A phenylalanine on one of the target's helices marks the middle of this site, with a patch of leucine and methionine side chains to one side and a strand available for backbone pairing to the other. The target is a prohead serine protease from Chitinophaga, or possibly one domain of it.

Target sequence: MQIELKRIEYSARLSEETLAFSADIYIDGQKAGYASNNGQGGSTDYHWYDEKGRLLIQSAEKYCKSLPAEVNEDIVVDGKPLTIEMTLETFIDNLMGKHLMDKEMKAFQRKMYKETKTGIVFGIENQQYKVVKFVNRTIEDILSKPGGAELLKQTIIKNVIPKLLANPGYKILNNNIPKEIIELAMQQMQISQLDAGKKRVIKPPGSANKRGPAKGK

Starting design, a 65-residue minibinder: MKRPVKETEDYRYVFELEGYLLVVKTYKKDPDAPGGEYLEDKVKIFLKEYPKDVDAVFEKYAALL

Predicted structure:
């Protein structure tokens, strides 16, 4: 059985304790009813449009009851993770949650892409990122001028590579920086690290510990 | 939008949460800086789950600092 939401209307403003939304419910490609929540922490209500919709919704209720219960690993009751019976209401809430997550991921990706125009973006793709921003300049403008490649390289060495080393899995996410600039920056930093280690290993005075675990995420 | 703050001797952390987006700003306290601090770090995090309990999200991420 395929249960879908269509014509979703969402209000972030009205979403105080629950998602504030309305949508049509489609069951096996057929318009059966609608669902709504006012965003104030109450249950999601659903209704059928007609008698055919009533039969479709009742079948969907039985289908959802046959599905595995949801498990919340973060909540433990009597030594076991909390389980929540799958209902049509919960199923609809999960569909709405996925719809909103997909929409917000697209917005996150667009915002990150915009940041690559005026800065060096680095992090874990589709999860998190940081930006080293240039004041009143674009990457394209910097690269178009003499010394621009060297400026980017030195910025990567000074302000980006230390954070890549402190955060495993981080990488530069820009598509608008020539890879050779990134490679030269990494190579130059590696040579400097080898020379420092070759001379003497002196433990830095506690400064890395004071900067805290936020840099080691 | 809630903006909880964590403060230590050397740092001030500002949390900004909207939907699935968490922004964590780290200000380093510096008497020589204009206003006594400067923004040292900012990370934008896409959460894996919609945060039903904002205070729980703050506690989870503040504990990592």

Every structure and outcome here is a computed view of the interface, with no laboratory measurement behind it.

The binder's fourth strand pairs with the target's strand through backbone hydrogen bonds, from Lys44 to target Tyr129 and from Phe46 to target Gln127. Binder Phe46 and Leu21 meet that central phenylalanine, Phe108, while binder Tyr20 and Tyr50 cover nearby hydrophobic surface. Salt bridges link binder Asp41 to target Lys130 and Lys163, and binder Lys44 to target Glu115. Each design mutates the best binder so far, which I call the template.

What F46L/L64F produces is much weaker predicted binding. In the template, Phe46 rests against target Met101, Glu104, Met105, Phe108 and Gln127, whereas Leu64, on the binder's helix, has no stable contact. The mutant cannot be placed reliably on the target. Leucine may be too small to replace the ring, although a bulkier residue at 64 could also contribute.

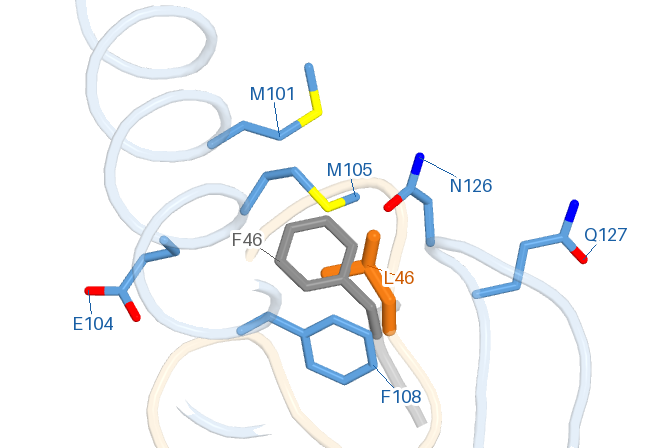
F46L is laid onto the template's pose near target Met101, Met105 and Phe108, with the old side chain in gray, the new one in orange and target residues in blue. Dashes in these pictures mark polar contacts in a single prediction; the description keeps to bonds found in a majority of the models.

With I45G/L65E, the binder is predicted to bind more weakly than the template. Binder Ile45 lies against target Gln128, while glycine only grazes that residue, Gln127 and Phe108. The binder's terminal residue loses a faint contact with target Lys217, and its Tyr50 comes away from target Leu19. Glycine plausibly removes packing and loosens the pairing strand, but the two mutations are not separated.

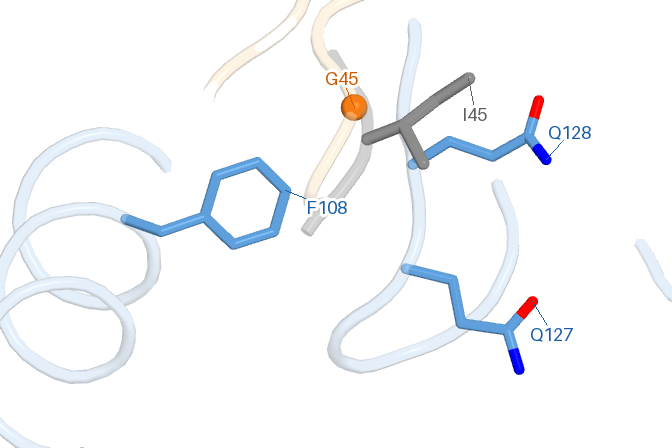
I45G is shown with target Phe108, Gln127 and Gln128.

It seems that Y50M/Y61F, placed in the template, is strongly unfavorable to predicted binding. Tyr50 reaches from a binder loop to target Leu19 and Leu100, and Tyr61 sits on the binder's helix without a lasting target contact. No dependable arrangement of the complex remains. Either the exchange of a flat ring for flexible methionine or the loss of the hydroxyl at 61 could be responsible.

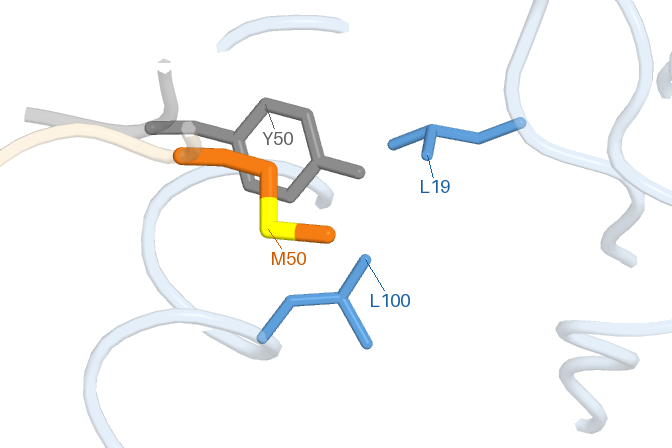
Y50M appears beside target Leu19 and Leu100.

Y61D on its own produces far weaker modelled binding, with no settled position for the binder. Since Tyr61 has no persistent partner on the target, the contacts do not explain this. Aspartate is small, charged and a poor helix former, so I suspect an effect on the binder's own fold.

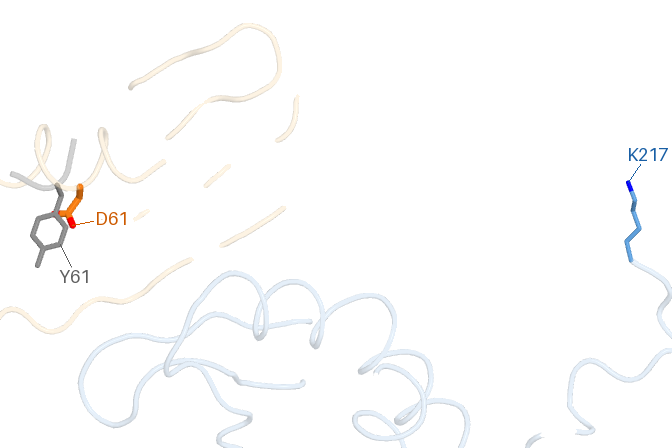
Y61D is overlaid on the template's pose, with target Lys217 drawn.

The design carrying L21Y/Y61D is expected to bind much more weakly than the template. Leu21, on the binder's third strand, normally leans on target Phe108, but the mutant's placement is too uncertain to say what tyrosine does there. Because Y61D is already so damaging alone, we learn little about position 21.

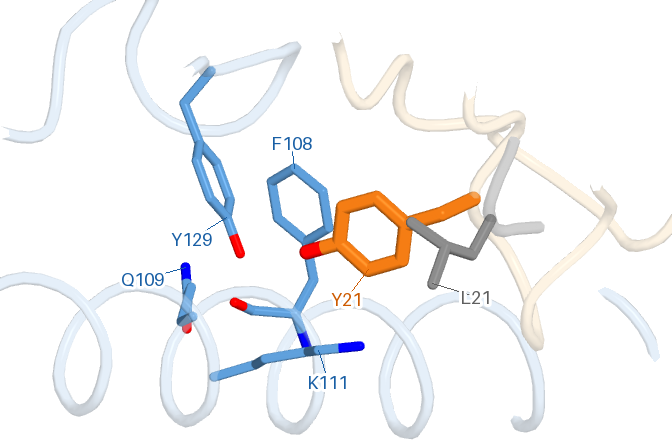
L21Y is superimposed on the template's pose near target Phe108, Lys111 and Tyr129.

E40R appears highly unfavorable to computed binding. Glu40, on the binder's fourth strand, only brushes target Lys163, and with arginine there the complex loses definition. Its neighbor Asp41 pairs with two target lysines, so a positive charge may be unwelcome in this region even where direct contact is slight.

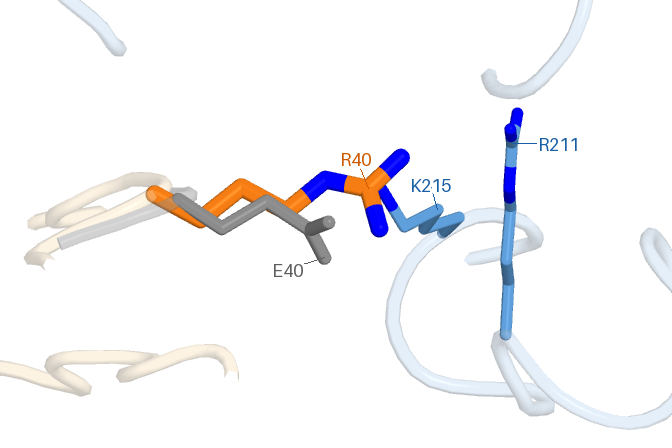
E40R is set onto the template's pose, with target Arg211 and Lys215.

What Y20F/L64A produces is tighter predicted binding, and this design becomes the template. In its binder loop, Tyr20 contacts target Leu100, Met101 and Glu104 and hydrogen bonds to the backbone of Gly97. Phenylalanine gives up that bond and keeps the packing, while position 64 stays out of the interface. A plain ring may suit this largely hydrophobic patch, though helix-friendly alanine could equally account for the gain.

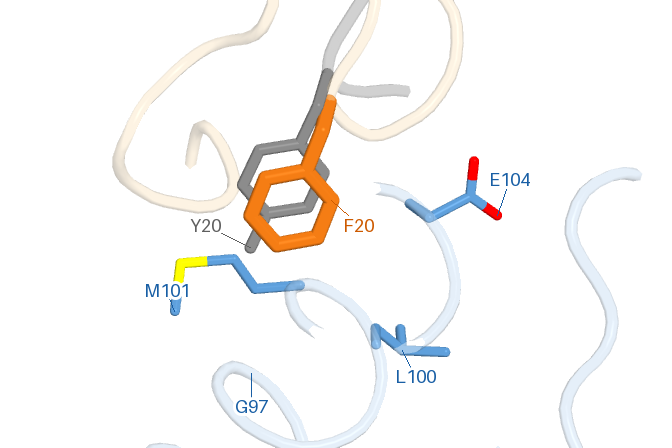
Y20F is shown among target Gly97, Leu100, Met101 and Glu104.

With F46P/K48M, the binder is modelled as binding far more weakly than the new template. Before mutation, binder Phe46 supplies both ring packing and backbone pairing with target Gln127, and loop residue Lys48 just reaches target Met101. Afterwards there is no trustworthy placement. Proline lacks both the aromatic ring and a backbone amide hydrogen, making it the likelier cause, though it is not tested alone.

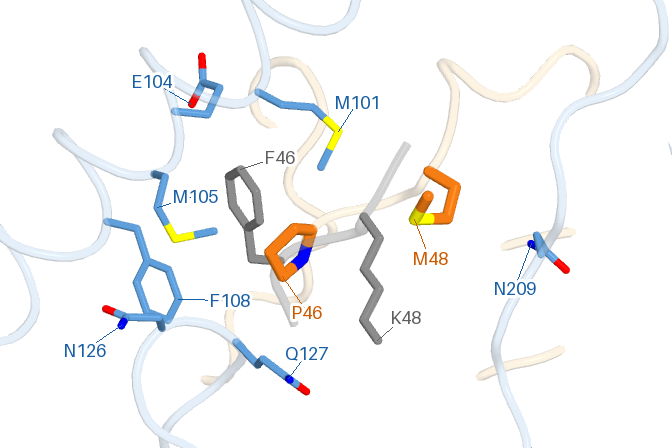
F46P/K48M is drawn with target Met101, Met105, Phe108 and Gln127.

It seems that M1P/F20Y is very unfavorable to predicted binding. Binder Met1 has no regular contact, Phe20 covers target Leu100, Met101 and Glu104, and the mutant has no clear binding mode. The starting design forms an interface with Tyr20, so the restored hydroxyl is an incomplete explanation; the proline, or the combination with Ala64, may matter.

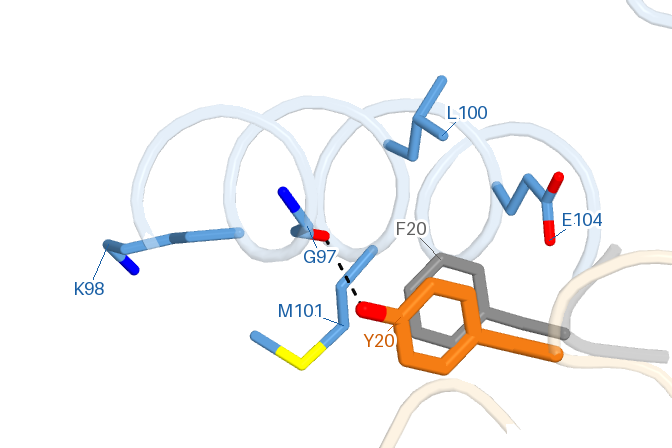
F20Y appears with target Gly97, Leu100, Met101 and Glu104.

M1R produces tighter computed binding and is carried forward. Neither methionine nor arginine at the binder's amino terminus holds a steady contact with the target, although the binder shifts in the site. The gain belongs to this one mutation, but the contacts offer no reason for it.

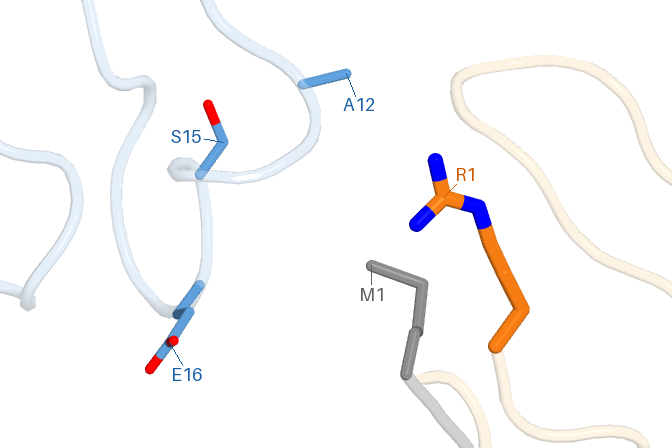
M1R is shown with target Ala12, Ser15 and Glu16.

The K44L/F46Y design is predicted to bind much more weakly than the template. Both positions lie on the binder's pairing strand, where Lys44 lies along target Tyr129 and forms the salt bridge to Glu115, and Phe46 faces the target's helix. The mutant cannot be positioned with confidence. Leucine cannot keep the salt bridge, and tyrosine may push a hydroxyl into hydrophobic surroundings; either could be costly.

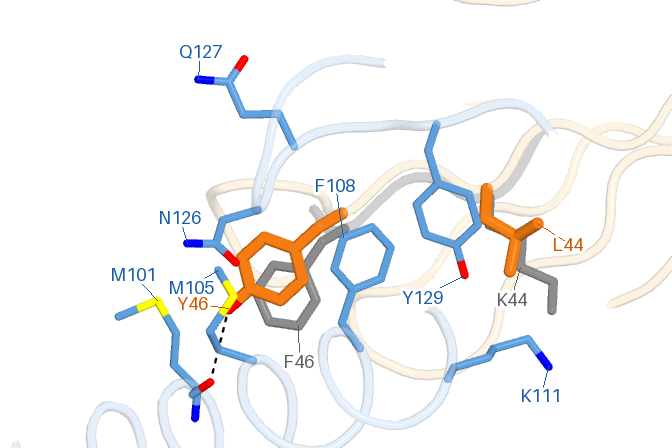
K44L/F46Y is drawn among target Met101, Met105, Phe108 and Tyr129.

Placed in the template, T26W/Y61H looks strongly unfavorable to modelled binding. Neither Thr26, on the binder's third strand, nor Tyr61 engages the target consistently, yet the complex becomes indeterminate. The contacts give no explanation. A bulky tryptophan, or another replacement of Tyr61, might disturb the binder's internal packing.

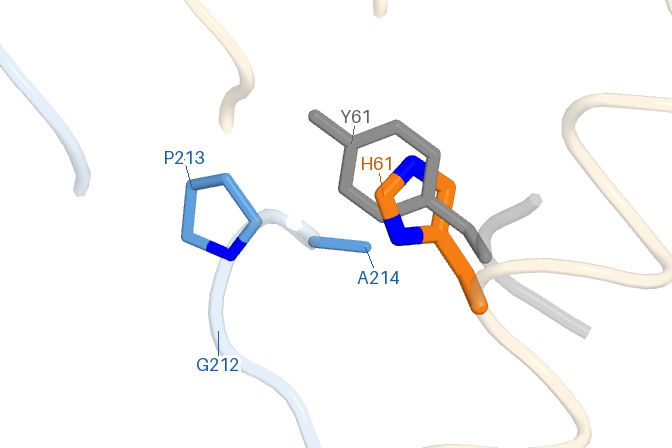
Y61H is laid onto the template's pose, with target Gly212, Pro213 and Ala214.

What E49D produces is far weaker predicted binding. Glu49 sits in a binder loop close to the like charge of target Asp74, and the aspartate version finds no reliable seat. Shortening the side chain keeps the charge but may move it somewhere worse or alter the loop. The contacts alone do not account for so large a loss.

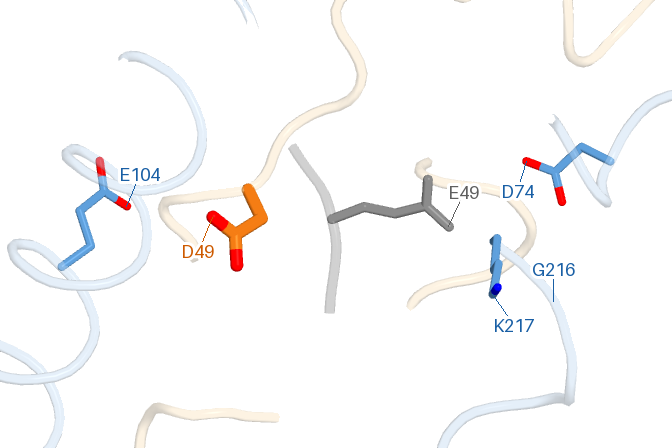
E49D is overlaid on the template's pose, with target Asp74 and Glu104.

With F46K/K60Q, the binder is expected to bind much more weakly than the template, and its position becomes uncertain. Binder Phe46 nestles among target Met101, Glu104, Met105 and Phe108, whereas Lys60, on the binder's helix, has no stable contact. Burying lysine in that mostly nonpolar spot is probably expensive despite the nearby glutamate, but K60Q may share the blame.

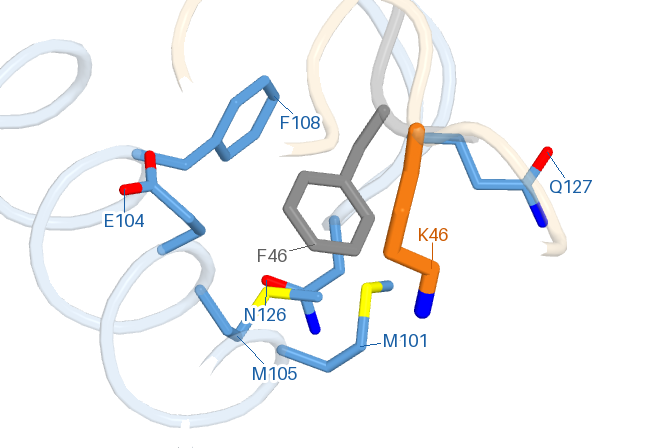
F46K is shown against target Met101, Glu104, Met105 and Phe108.

It seems that G19N/V43T is more or less inconsequential for predicted binding, so the template stays. Binder Gly19, in a loop, scarcely reaches target Glu104; asparagine presses against it and hydrogen bonds to both it and target Tyr10. On the pairing strand, Thr43 keeps valine's contact with target Lys130 and adds a hydrogen bond, and the binder moves. The new bonds may only repay the cost of stripping water from these polar groups.

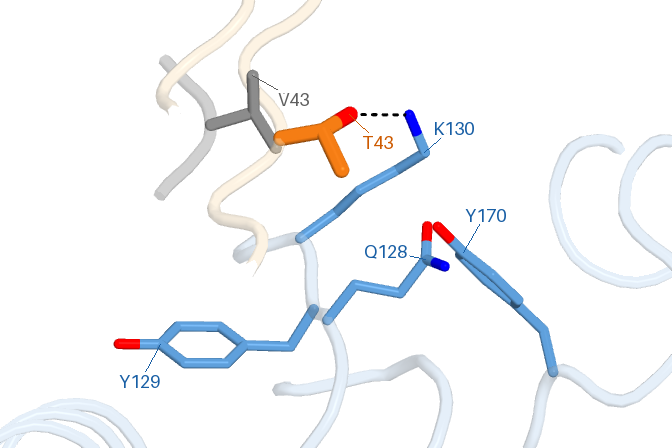
V43T appears with target Gln128, Tyr129, Lys130 and Tyr170.

K60R produces much weaker computed binding. Lys60 on the binder's helix has no lasting target partner and arginine preserves its charge, yet no well-defined complex emerges. I cannot explain this one from the contacts.

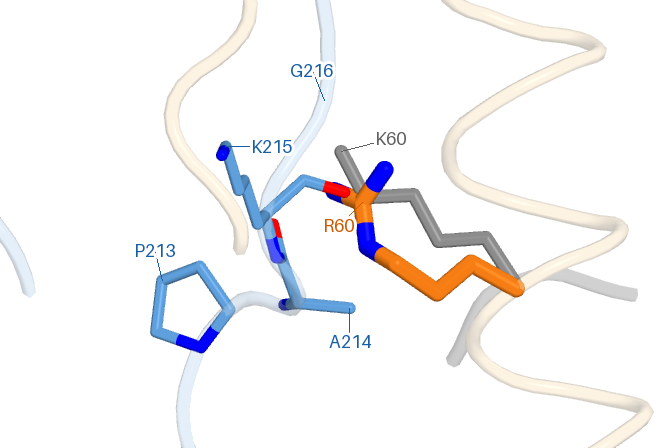
K60R is superimposed on the template's pose, with target Pro213, Ala214, Lys215 and Gly216.

The design with P4Y/Y13H is predicted to bind more strongly than the template, and replaces it. These positions, on the binder's first and second strands, make no consistent target contact before or after, though the binder's placement changes. Removing a proline could make the sheet more regular, but the contacts show no cause and neither mutation is isolated.

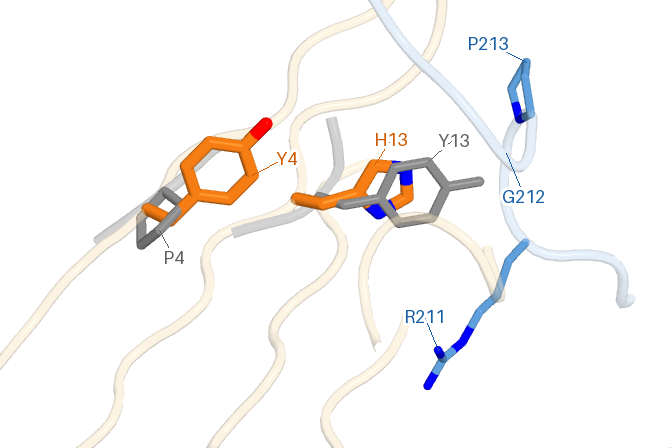
P4Y/Y13H is drawn with target Arg211, Gly212 and Pro213.

In this template, K6L/F46E appears highly unfavorable to modelled binding. Lys6, on the binder's first strand, has no steady contact, while Phe46 still occupies the patch beside target Phe108. The mutant has no credible placement. Glutamate would bring a negative charge among the target's methionines and close to its Glu104, which seems the likelier cause, although K6L cannot be excluded.

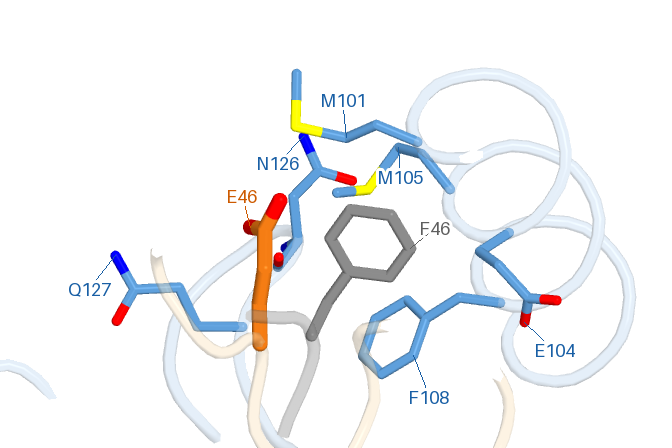
F46E is shown among target Met101, Glu104, Met105 and Phe108.

The best design overall carries M1R/P4Y/Y13H/Y20F/L64A. It is predicted to bind far better than the starting design, and its interface is modelled with confidence.

Final sequence: RKRYVKETEDYRHVFELEGFLLVVKTYKKDPDAPGGEYLEDKVKIFLKEYPKDVDAVFEKYAAAL

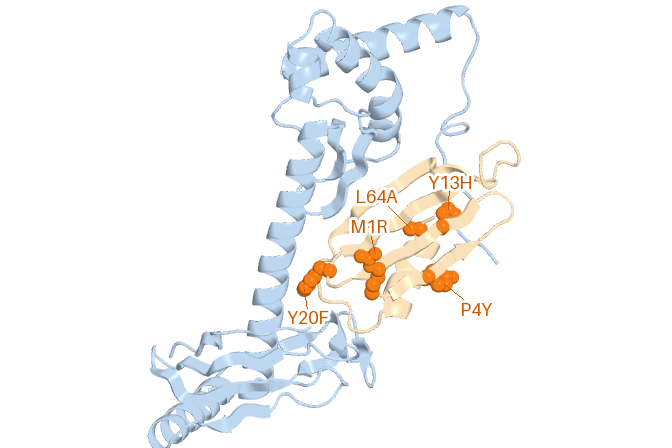
The whole final complex has the target in pale blue, the binder in pale orange and the side chains that differ from the start as orange spheres.

What the predictions favor against this target is a paired strand with hydrophobic side chains beside it. Binder Lys44 and Phe46 supply the backbone bonds to target Tyr129 and Gln127, and the Phe46 ring lies among target Met101, Glu104, Met105 and Phe108. Every design that replaces this ring, with leucine, proline, tyrosine, lysine or glutamate, fares much worse, although each carries a second mutation. Around it, the best binder has Phe20 over target Leu100, Met101 and Glu104, with a backbone hydrogen bond to that glutamate. It also keeps Leu21 against target Phe108, Ile45 against target Gln128 and Tyr50 against target Leu19.

The favored designs retain complementary charges, with binder Asp41 facing target Lys130 and Lys163, and binder Lys44 facing target Glu115. Binder position 43 meets target Lys130 with a small branched side chain, and adding hydrogen bonds there and at 19 together brings no clear predicted gain. The predictions argue against arginine at binder position 40, aspartate at 61 and even the conservative E49D and K60R, and less directly against glycine or proline in the pairing strand. Most of the retained mutations lie away from steady target contact, so the computed preference is to preserve the strand, its phenylalanine and its salt bridges, and to vary the surrounding scaffold with care.